# Fitting a minibinder to the ribonuclease VapC

A proline in a surface loop is the landmark of this site, offering a rigid, nonpolar ring with backbone hydrogen-bonding groups on either side. It belongs to our target, the bacterial ribonuclease VapC, and our binder is a helical miniprotein of 94 residues. Every structure and binding effect we discuss comes from computation, with nothing measured at the bench.

The target sequence: MRLYLDSSALVKLVSNEAQSPALRSYLESYPSDTHFTSALTRTELIRAAKRHGSVGAVARARRVLTRLDLVALTTRLLDIAAVLPPAELRSLDAIHLAAAQTAPDLRALITYDARMAYAASQAGIVVGQPV

The starting binder: MSLEEIERLFREVRRFARRFARRFGVDDPADAEIRRQLRVMAERFATFLLFSGDLRDAVRKARIQFGSLLRSPNGRLYRRFQREQTRFFRRLLS

Predicted starting complex, target first:
């Protein structure tokens, strides 16, 4: 099966945050699952590491990204994202939601953002938020 | 396919799910979770179809995604829904 991680989840793999051990444990409990995200997340994660990261944060972000399959931001994906409910969903969050729905064997969407979690739940997606 | 056509497709699949729910007698407040699942199945099928453009691929992906639901206590209803949904899309695309 597959696990979708958005930017809020991936930051916890680059940096040590309060939830980072729980997230790593969760991922280890599904060792046969592949991990994926949108191509947008590459930009988000590298820029975050540059702004706020310690020495080596960009290198860690690159290593994290090598373990992920990236969903391309095609015109088709962006058009689907534009129409996904709820209407209040921010454009970047809608892109994540559309990217997660490309997988037929999606186990969970992992996020620490409440708006993303609500939108995923409304779409019938299992939400992971290991704490 | 234009944004307007994609929006129309999602409206049509939601309408299909509501009509199916009425026809099979799951349209009262006690059946809200069943209706929610039918809507989710319809919207996800449309999404798979839009990504690949291939009806057989969308059918295969939907069977994978909803496998546990299709084997649940209401699984006969959900399997019937998938068959009728496939026929609906086949007519729509022809």
């Amino acid at each position: 099966m597959r696990l979708y991680l958005d930017s809020s989840a991936l930051v916890k793999l680059v940096s040590n945050e309060a939830q980072s051990p729980a997230l790593r444990s969760y991922l280890e409990s599904y060792p046969s699952d592949t991990h994926f995200t949108s191509a947008l997340t590459r930009t988000e994660l590298i820029r975050a590491a540059k702004r706020h990261g310690s020495v080596g944060a960009v290198a860690r972000a690159r290593r994290v990204l090598t373990r992920l399959d990236l969903v391309a931001l095609t015109t088709r994906l962006l058009d689907i994202a534009a129409v996904l409910p709820p209407a209040e969903l921010r454009s970047l969050d809608a892109i994540h939601l559309a990217a997660a729905q490309t997988a037929p064997d999606l186990r969970a969407l992992i996020t620490y953002d409440a708006r993303m979690a609500y939108a995923a739940s409304q779409a019938g997606i299992v939400v992971g938020q290991p704490v | 396919m234009s944004l307007e056509e994609i929006e129309r497709l999602f409206r049509e699949v939601r309408r299909f799910a509501r009509r199916f729910a009425r026809r099979f007698g799951v349209d009262d407040p006690a059946d809200a979770e069943i209706r929610r699942q039918l809507r989710v199945m319809a919207e996800r099928f449309a999404t798979f179809l839009l990504f690949s453009g291939d009806l057989r691929d969308a059918v295969r992906k939907a069977r994978i995604q909803f496998g546990s639901l299709l084997r649940s206590p209401n699984g006969r209803l959900y399997r019937r829904f998938q068959r009728e949904q496939t026929r609906f899309f086949r007519r729509l695309l022809s």

At the outset, the binder's first helix lies against target Asp79 and Val83. Its second reaches from target Arg76 and Ile80, past Gln101, to the stretch around Ala123, and its third meets the landmark, Pro104. Each candidate makes substitutions in the incumbent, the best binder so far, and is compared with it.

## Candidate 1

We begin with Ile6 to Val, Phe48 to Met and Leu50 to Glu, which together rank far worse. Val6 no longer reaches target Asp79, and Met48 only grazes the Pro104 loop where the aromatic ring had rested. Glu50 keeps its backbone hydrogen bond to target Arg76 but brings a charge against nonpolar Ile80. Any of these could contribute.

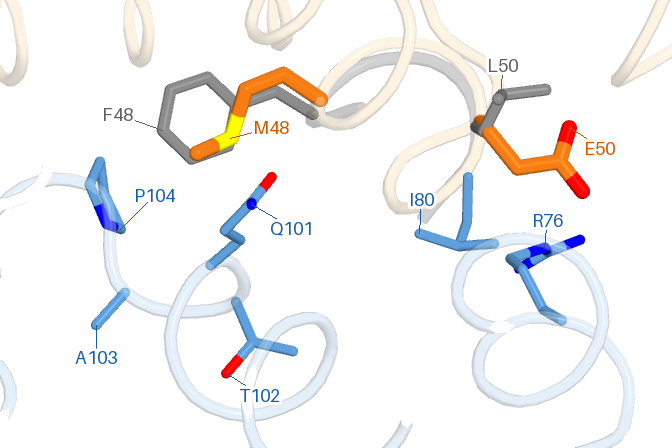
Leu50 to Glu and Phe48 to Met near target Arg76, Ile80 and Pro104, with old side chains gray, new ones orange and target residues blue. Here and below, any dashes link polar atoms that lie close in one sampled model; the description keeps to bonds found in a majority of the models.

## Candidate 2

Ile6 to Arg, Thr47 to Ile and Phe51 to Leu leave the ranking about level, so the incumbent stays. Arg6 forms a salt bridge with target Asp79, and Ile47 settles against target Ile80, Leu84 and Gln101, a patch threonine hardly reached. Leu51, however, gives up target Leu77. Gains and losses may be cancelling.

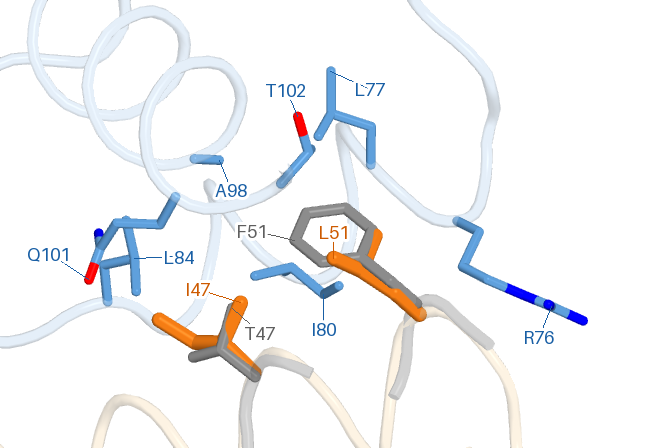
Phe51 to Leu and Thr47 to Ile beside target Leu77, Ile80, Leu84 and Gln101.

## Candidate 3

With Arg39 to Gln, Phe48 to Met, Phe51 to Leu and Ile64 to Gln, the binder is predicted to bind much worse. Gln39 lacks arginine's hydrogen bond to the backbone of target Gln122. Met48 loses target Ala103 and Leu51 loses Leu77, while Gln64 keeps its neighbors. Removing both aromatic rings plausibly thins the nonpolar contact.

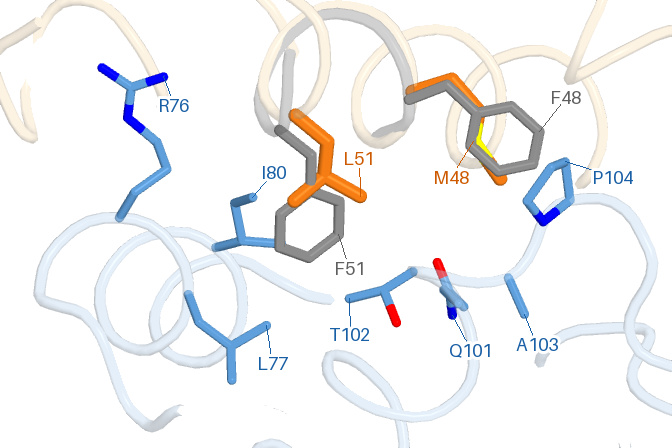
Phe51 to Leu and Phe48 to Met facing target Leu77, Ile80, Ala103 and Pro104.

## Candidate 4

The calculation strongly disfavors Ile6 to Lys, Arg44 to Tyr, Phe51 to Tyr and Gln65 to Ser. It finds no reliable binding arrangement, so we cannot read the new contacts. We do know that Arg44 had been hydrogen-bonded to the backbone of target Ala123, and that Gln65 had rested on target Pro104.

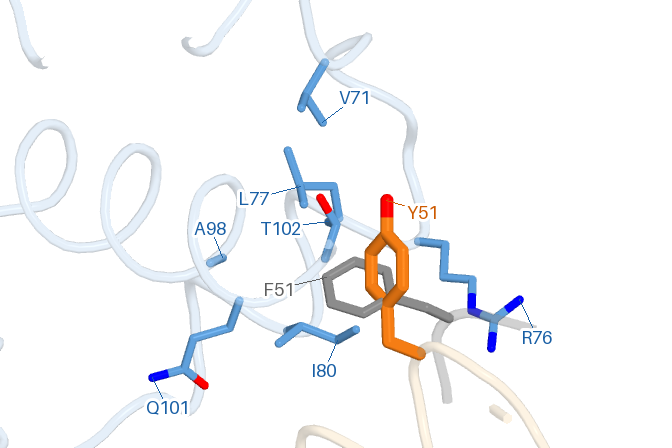
Phe51 to Tyr among target Arg76, Leu77, Ile80 and Thr102.

## Candidate 5

Next come Leu3 to Tyr, Glu7 to Asp and Arg36 to Glu, and the set underperforms in silico. Tyr3 shifts from target Asp79 to Val83, which the shorter Asp7 no longer reaches. Position 36 remains marginal despite its reversed charge. A looser fit of the first helix is one possible reading.

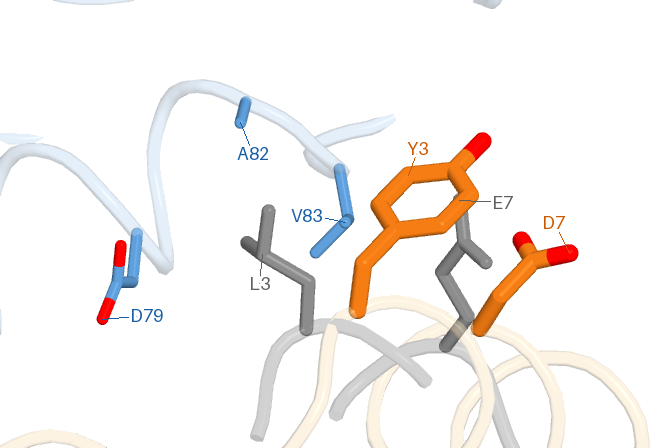
Leu3 to Tyr and Glu7 to Asp opposite target Asp79, Ala82 and Val83.

## Candidate 6

Leu3 to Met, Ile6 to Val and Phe48 to Lys prove far inferior by the score. The model cannot place this binder with confidence. A flexible, charged lysine seems a poor replacement for a ring lying on target Ala103 and Pro104, though both residues that covered target Asp79 also change.

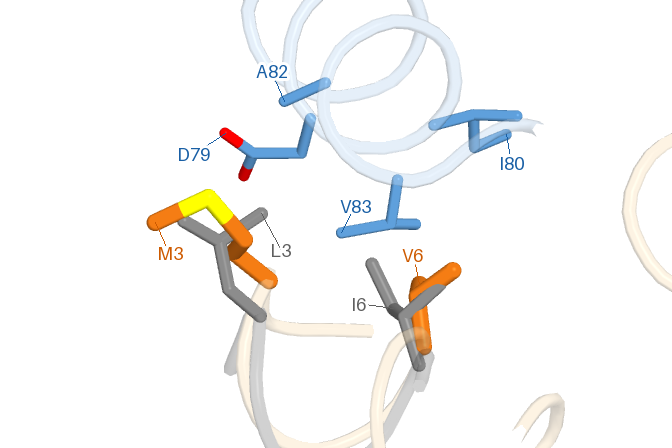
Leu3 to Met and Ile6 to Val near target Asp79, Ile80 and Val83.

## Candidate 7

On the third helix, Lys61 to Asp with Ile64 to Val ranks worse. Both positions still touch target Pro104, but binder Arg44 loses its hydrogen bond to the Ala123 backbone. Asp61 also introduces a negative charge near the loop carrying target Asp105, so repulsion may play a part.

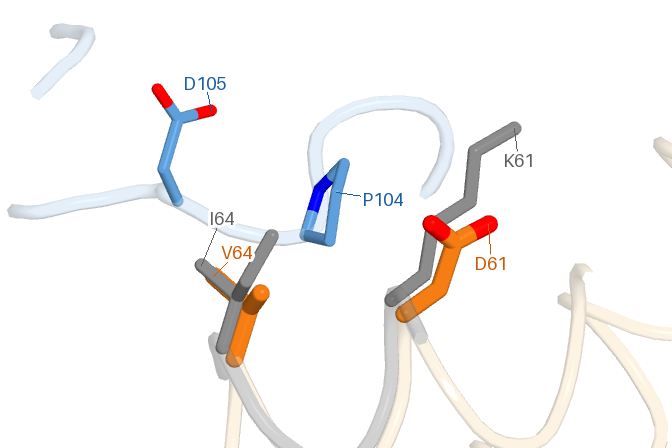
Ile64 to Val and Lys61 to Asp beside target Pro104 and Asp105.

## Candidate 8

Arg14 to Glu, Thr47 to Ile and Phe51 to Val outperform the incumbent in silico, and all three carry forward. Ile47 presses on target Ile80 and Gln101, and binder Arg44 gains a hydrogen bond to Gln101. Val51 only brushes the target, and Glu14 makes no lasting contact. Trading threonine's hydroxyl for hydrocarbon should suit the Ile80 patch, although Ile47 also appeared in candidate 2 without a net gain.

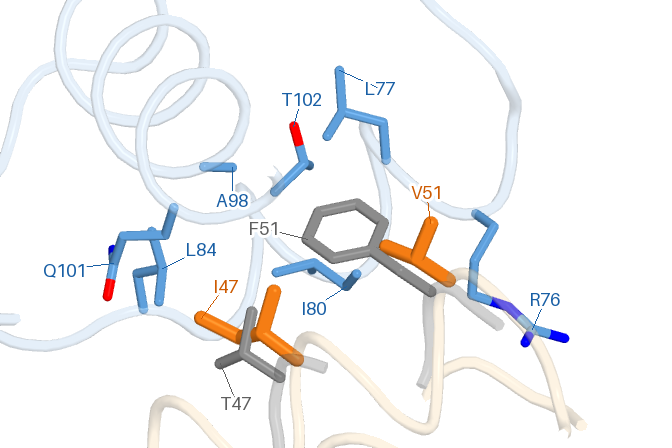
Phe51 to Val and Thr47 to Ile against target Ile80, Gln101 and Thr102.

## Candidate 9

Val40 to Ile and Gly53 to Asp are favored by the calculation, giving us a new incumbent. Ile40 covers target Ala123 and Gly124 as valine did, and its extra carbon may fit these small residues more snugly. Binder Arg36 gains a hydrogen bond to the backbone of target Ser121, and binder Leu50 now leans on Arg76. Asp53, in a loop, has no persistent partner.

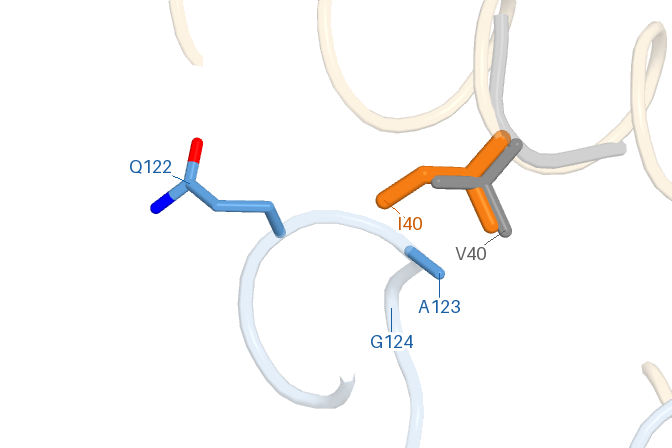
Val40 to Ile over target Gln122, Ala123 and Gly124.

## Candidate 10

Glu33 to Arg, Val59 to Ser and Lys61 to Ala make no appreciable difference to predicted binding, and we leave them behind. Positions 33 and 59 stay clear of the target. Ala61 still touches target Pro104, suggesting that lysine's charge is dispensable. Elsewhere, binder Asp53 gains a salt bridge to target Arg76 while binder Arg39 loses its bond to Gln122.

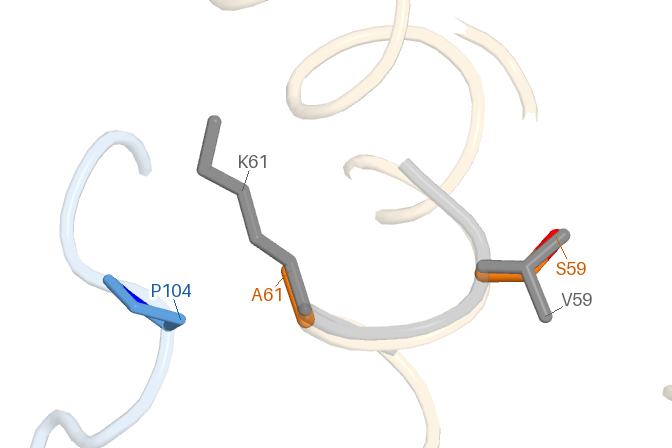
Lys61 to Ala and Val59 to Ser, shown with target Pro104.

## Candidate 11

The combination of Ile6 to Asn, Arg36 to His, Ile40 to Phe and Glu43 to Trp underperforms badly in silico. Trp43 gains contact with target Leu84 and Pro85, but Asn6 hardly meets the target. The hydrogen bonds from binder positions 36, 39 and 44 to the backbone of target Ser121, Gln122 and Ala123 all disappear. Perhaps the bulky rings prop the second helix away.

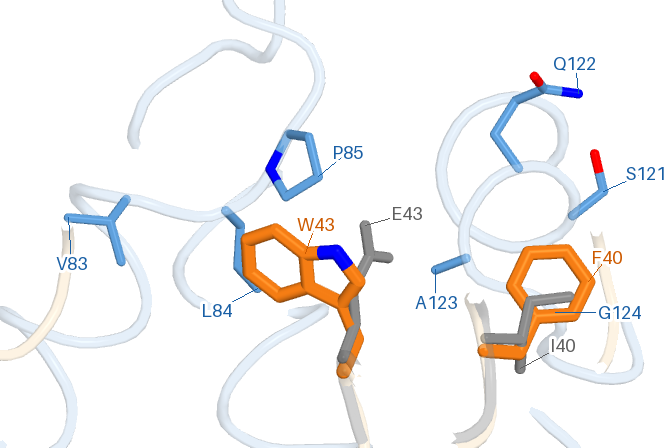
Ile40 to Phe and Glu43 to Trp near target Leu84, Pro85, Ala123 and Gly124.

## Candidate 12

With Glu7 to Ala, Val13 to Gly, Glu43 to Asn and Phe48 to Tyr, the design is predicted to bind better and becomes the incumbent. Tyr48 keeps a ring on target Pro104 and adds a hydrogen bond to the Ala103 backbone, as its hydroxyl would allow. Ala7 still meets target Val83, while Gly13 and Asn43 make little or no contact. Tyrosine is an attractive explanation, but it is never tested alone.

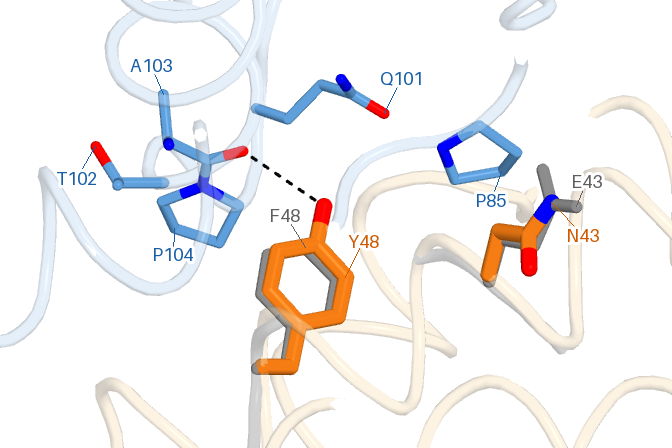
Phe48 to Tyr and Glu43 to Asn with target Pro85, Ala103 and Pro104.

## Candidate 13

Arg44 to Glu, Tyr48 to Arg and Lys61 to Arg rank much worse. Glu44 loses the hydrogen bonds to target Gln101 and Ala123, as we might expect when a donor becomes an acceptor. Arg48 finds the backbone of target Gln101 and Thr102, and Arg61 stays on Pro104, but binder Ile47 slips off target Ile80. The new bonds apparently cannot compensate.

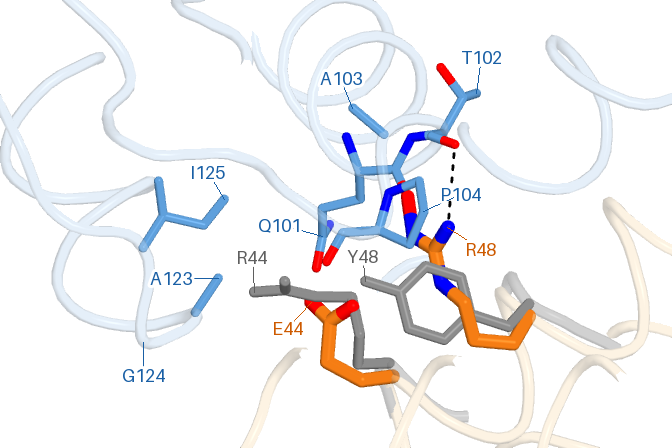
Tyr48 to Arg and Arg44 to Glu around target Gln101, Ala103, Pro104 and Ala123.

## Candidate 14

Arg8 to Ala, Arg36 to Asn and Asn43 to Arg come out roughly even by the score, and the incumbent holds. Position 8 lies outside the interface. Asn36 drops the hydrogen bond to target Ser121, while Arg43 reaches target Pro85. Either that bond matters little or the new contact offsets it.

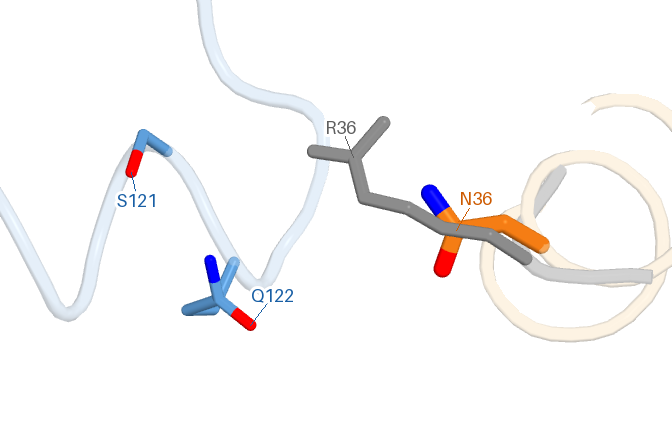
Arg36 to Asn beside target Ser121 and Gln122.

## Candidate 15

Glu14 to Ile paired with Leu50 to Glu is heavily disfavored by the calculation. No trustworthy complex emerges. Glu14 had only skimmed target Pro85, whereas Leu50 sat on target Arg76 and Ile80. Suspicion therefore falls on Glu50, which, as in candidate 1, replaces a hydrophobic side chain with an acid.

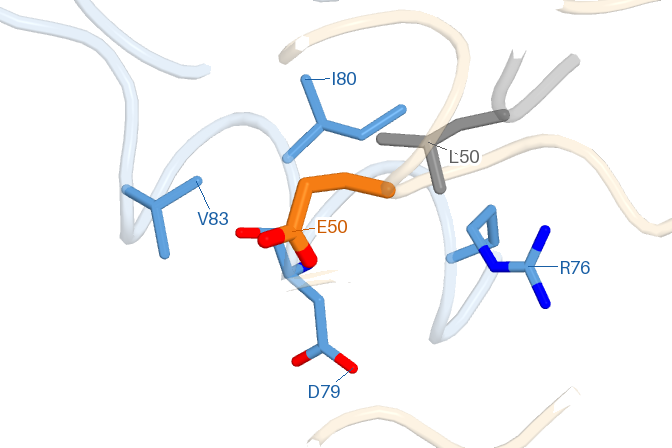
Leu50 to Glu, with the variant laid onto the earlier design's pose, near target Arg76, Asp79 and Ile80.

## Candidate 16

Ile40 to Val, Leu50 to Asp and Gln65 to Phe are predicted to bind far worse. Val40 and Asp50 keep their neighbors, but an acid again faces target Ile80, and nearby Arg76 does not appear to rescue it. Phe65 loses glutamine's hydrogen bonds with the backbone of target Pro104 and Leu106, and binder Tyr48 loses its bond to Ala103.

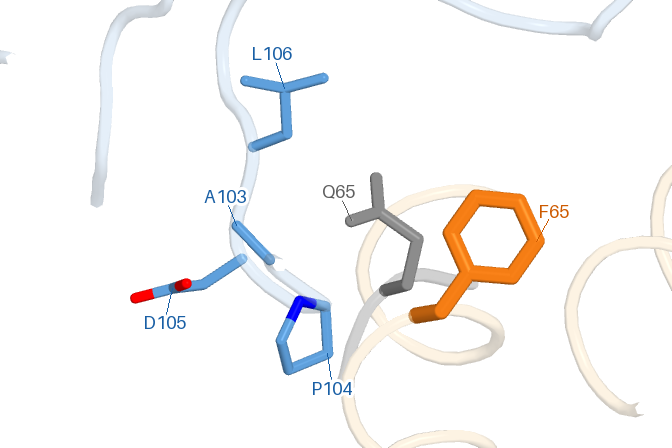
Gln65 to Phe at the target loop spanning Ala103, Pro104, Asp105 and Leu106.

## What the target asks of a binder

The best design overall is candidate 12, which also carries the substitutions from candidates 8 and 9. It ranks far better than the start, and its interface is modelled with confidence.

The final binder: MSLEEIARLFREGERFARRFARRFGVDDPADAEIRRQLRIMANRFAIYLLVSDDLRDAVRKARIQFGSLLRSPNGRLYRRFQREQTRFFRRLLS

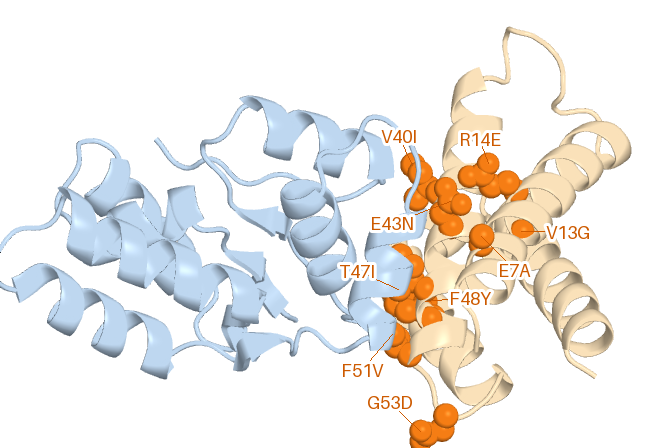
The final complex, with the target pale blue, the binder pale orange and side chains that differ from the start as orange spheres.

Because substitutions always arrive in groups, our lessons are inferences. At the target's Pro104 loop, the predictions favor an aromatic ring at binder position 48, with tyrosine also bonding to the backbone, and glutamine at 65. Around target Ile80 they favor hydrophobic Ile47 and Leu50, while position 51 can be as small as valine.

They also favor arginine at binder position 44, donating hydrogen bonds to target Gln101 and Ala123, and a medium aliphatic residue at 40, over target Ala123 and Gly124. On the first helix, nonpolar Leu3, Ile6, Ala7 and Phe10 cover the surface around target Val83, though arginine appears tolerable at 6.

The predictions advise against acids at binder positions 44 and 50, against losing the ring at 48, and, more tentatively, against bulky aromatics at 40 and 43 together. Above all, they favor close nonpolar packing that leaves the hydrogen bonds to the target's backbone at Ala103, Pro104 and Ala123 in place.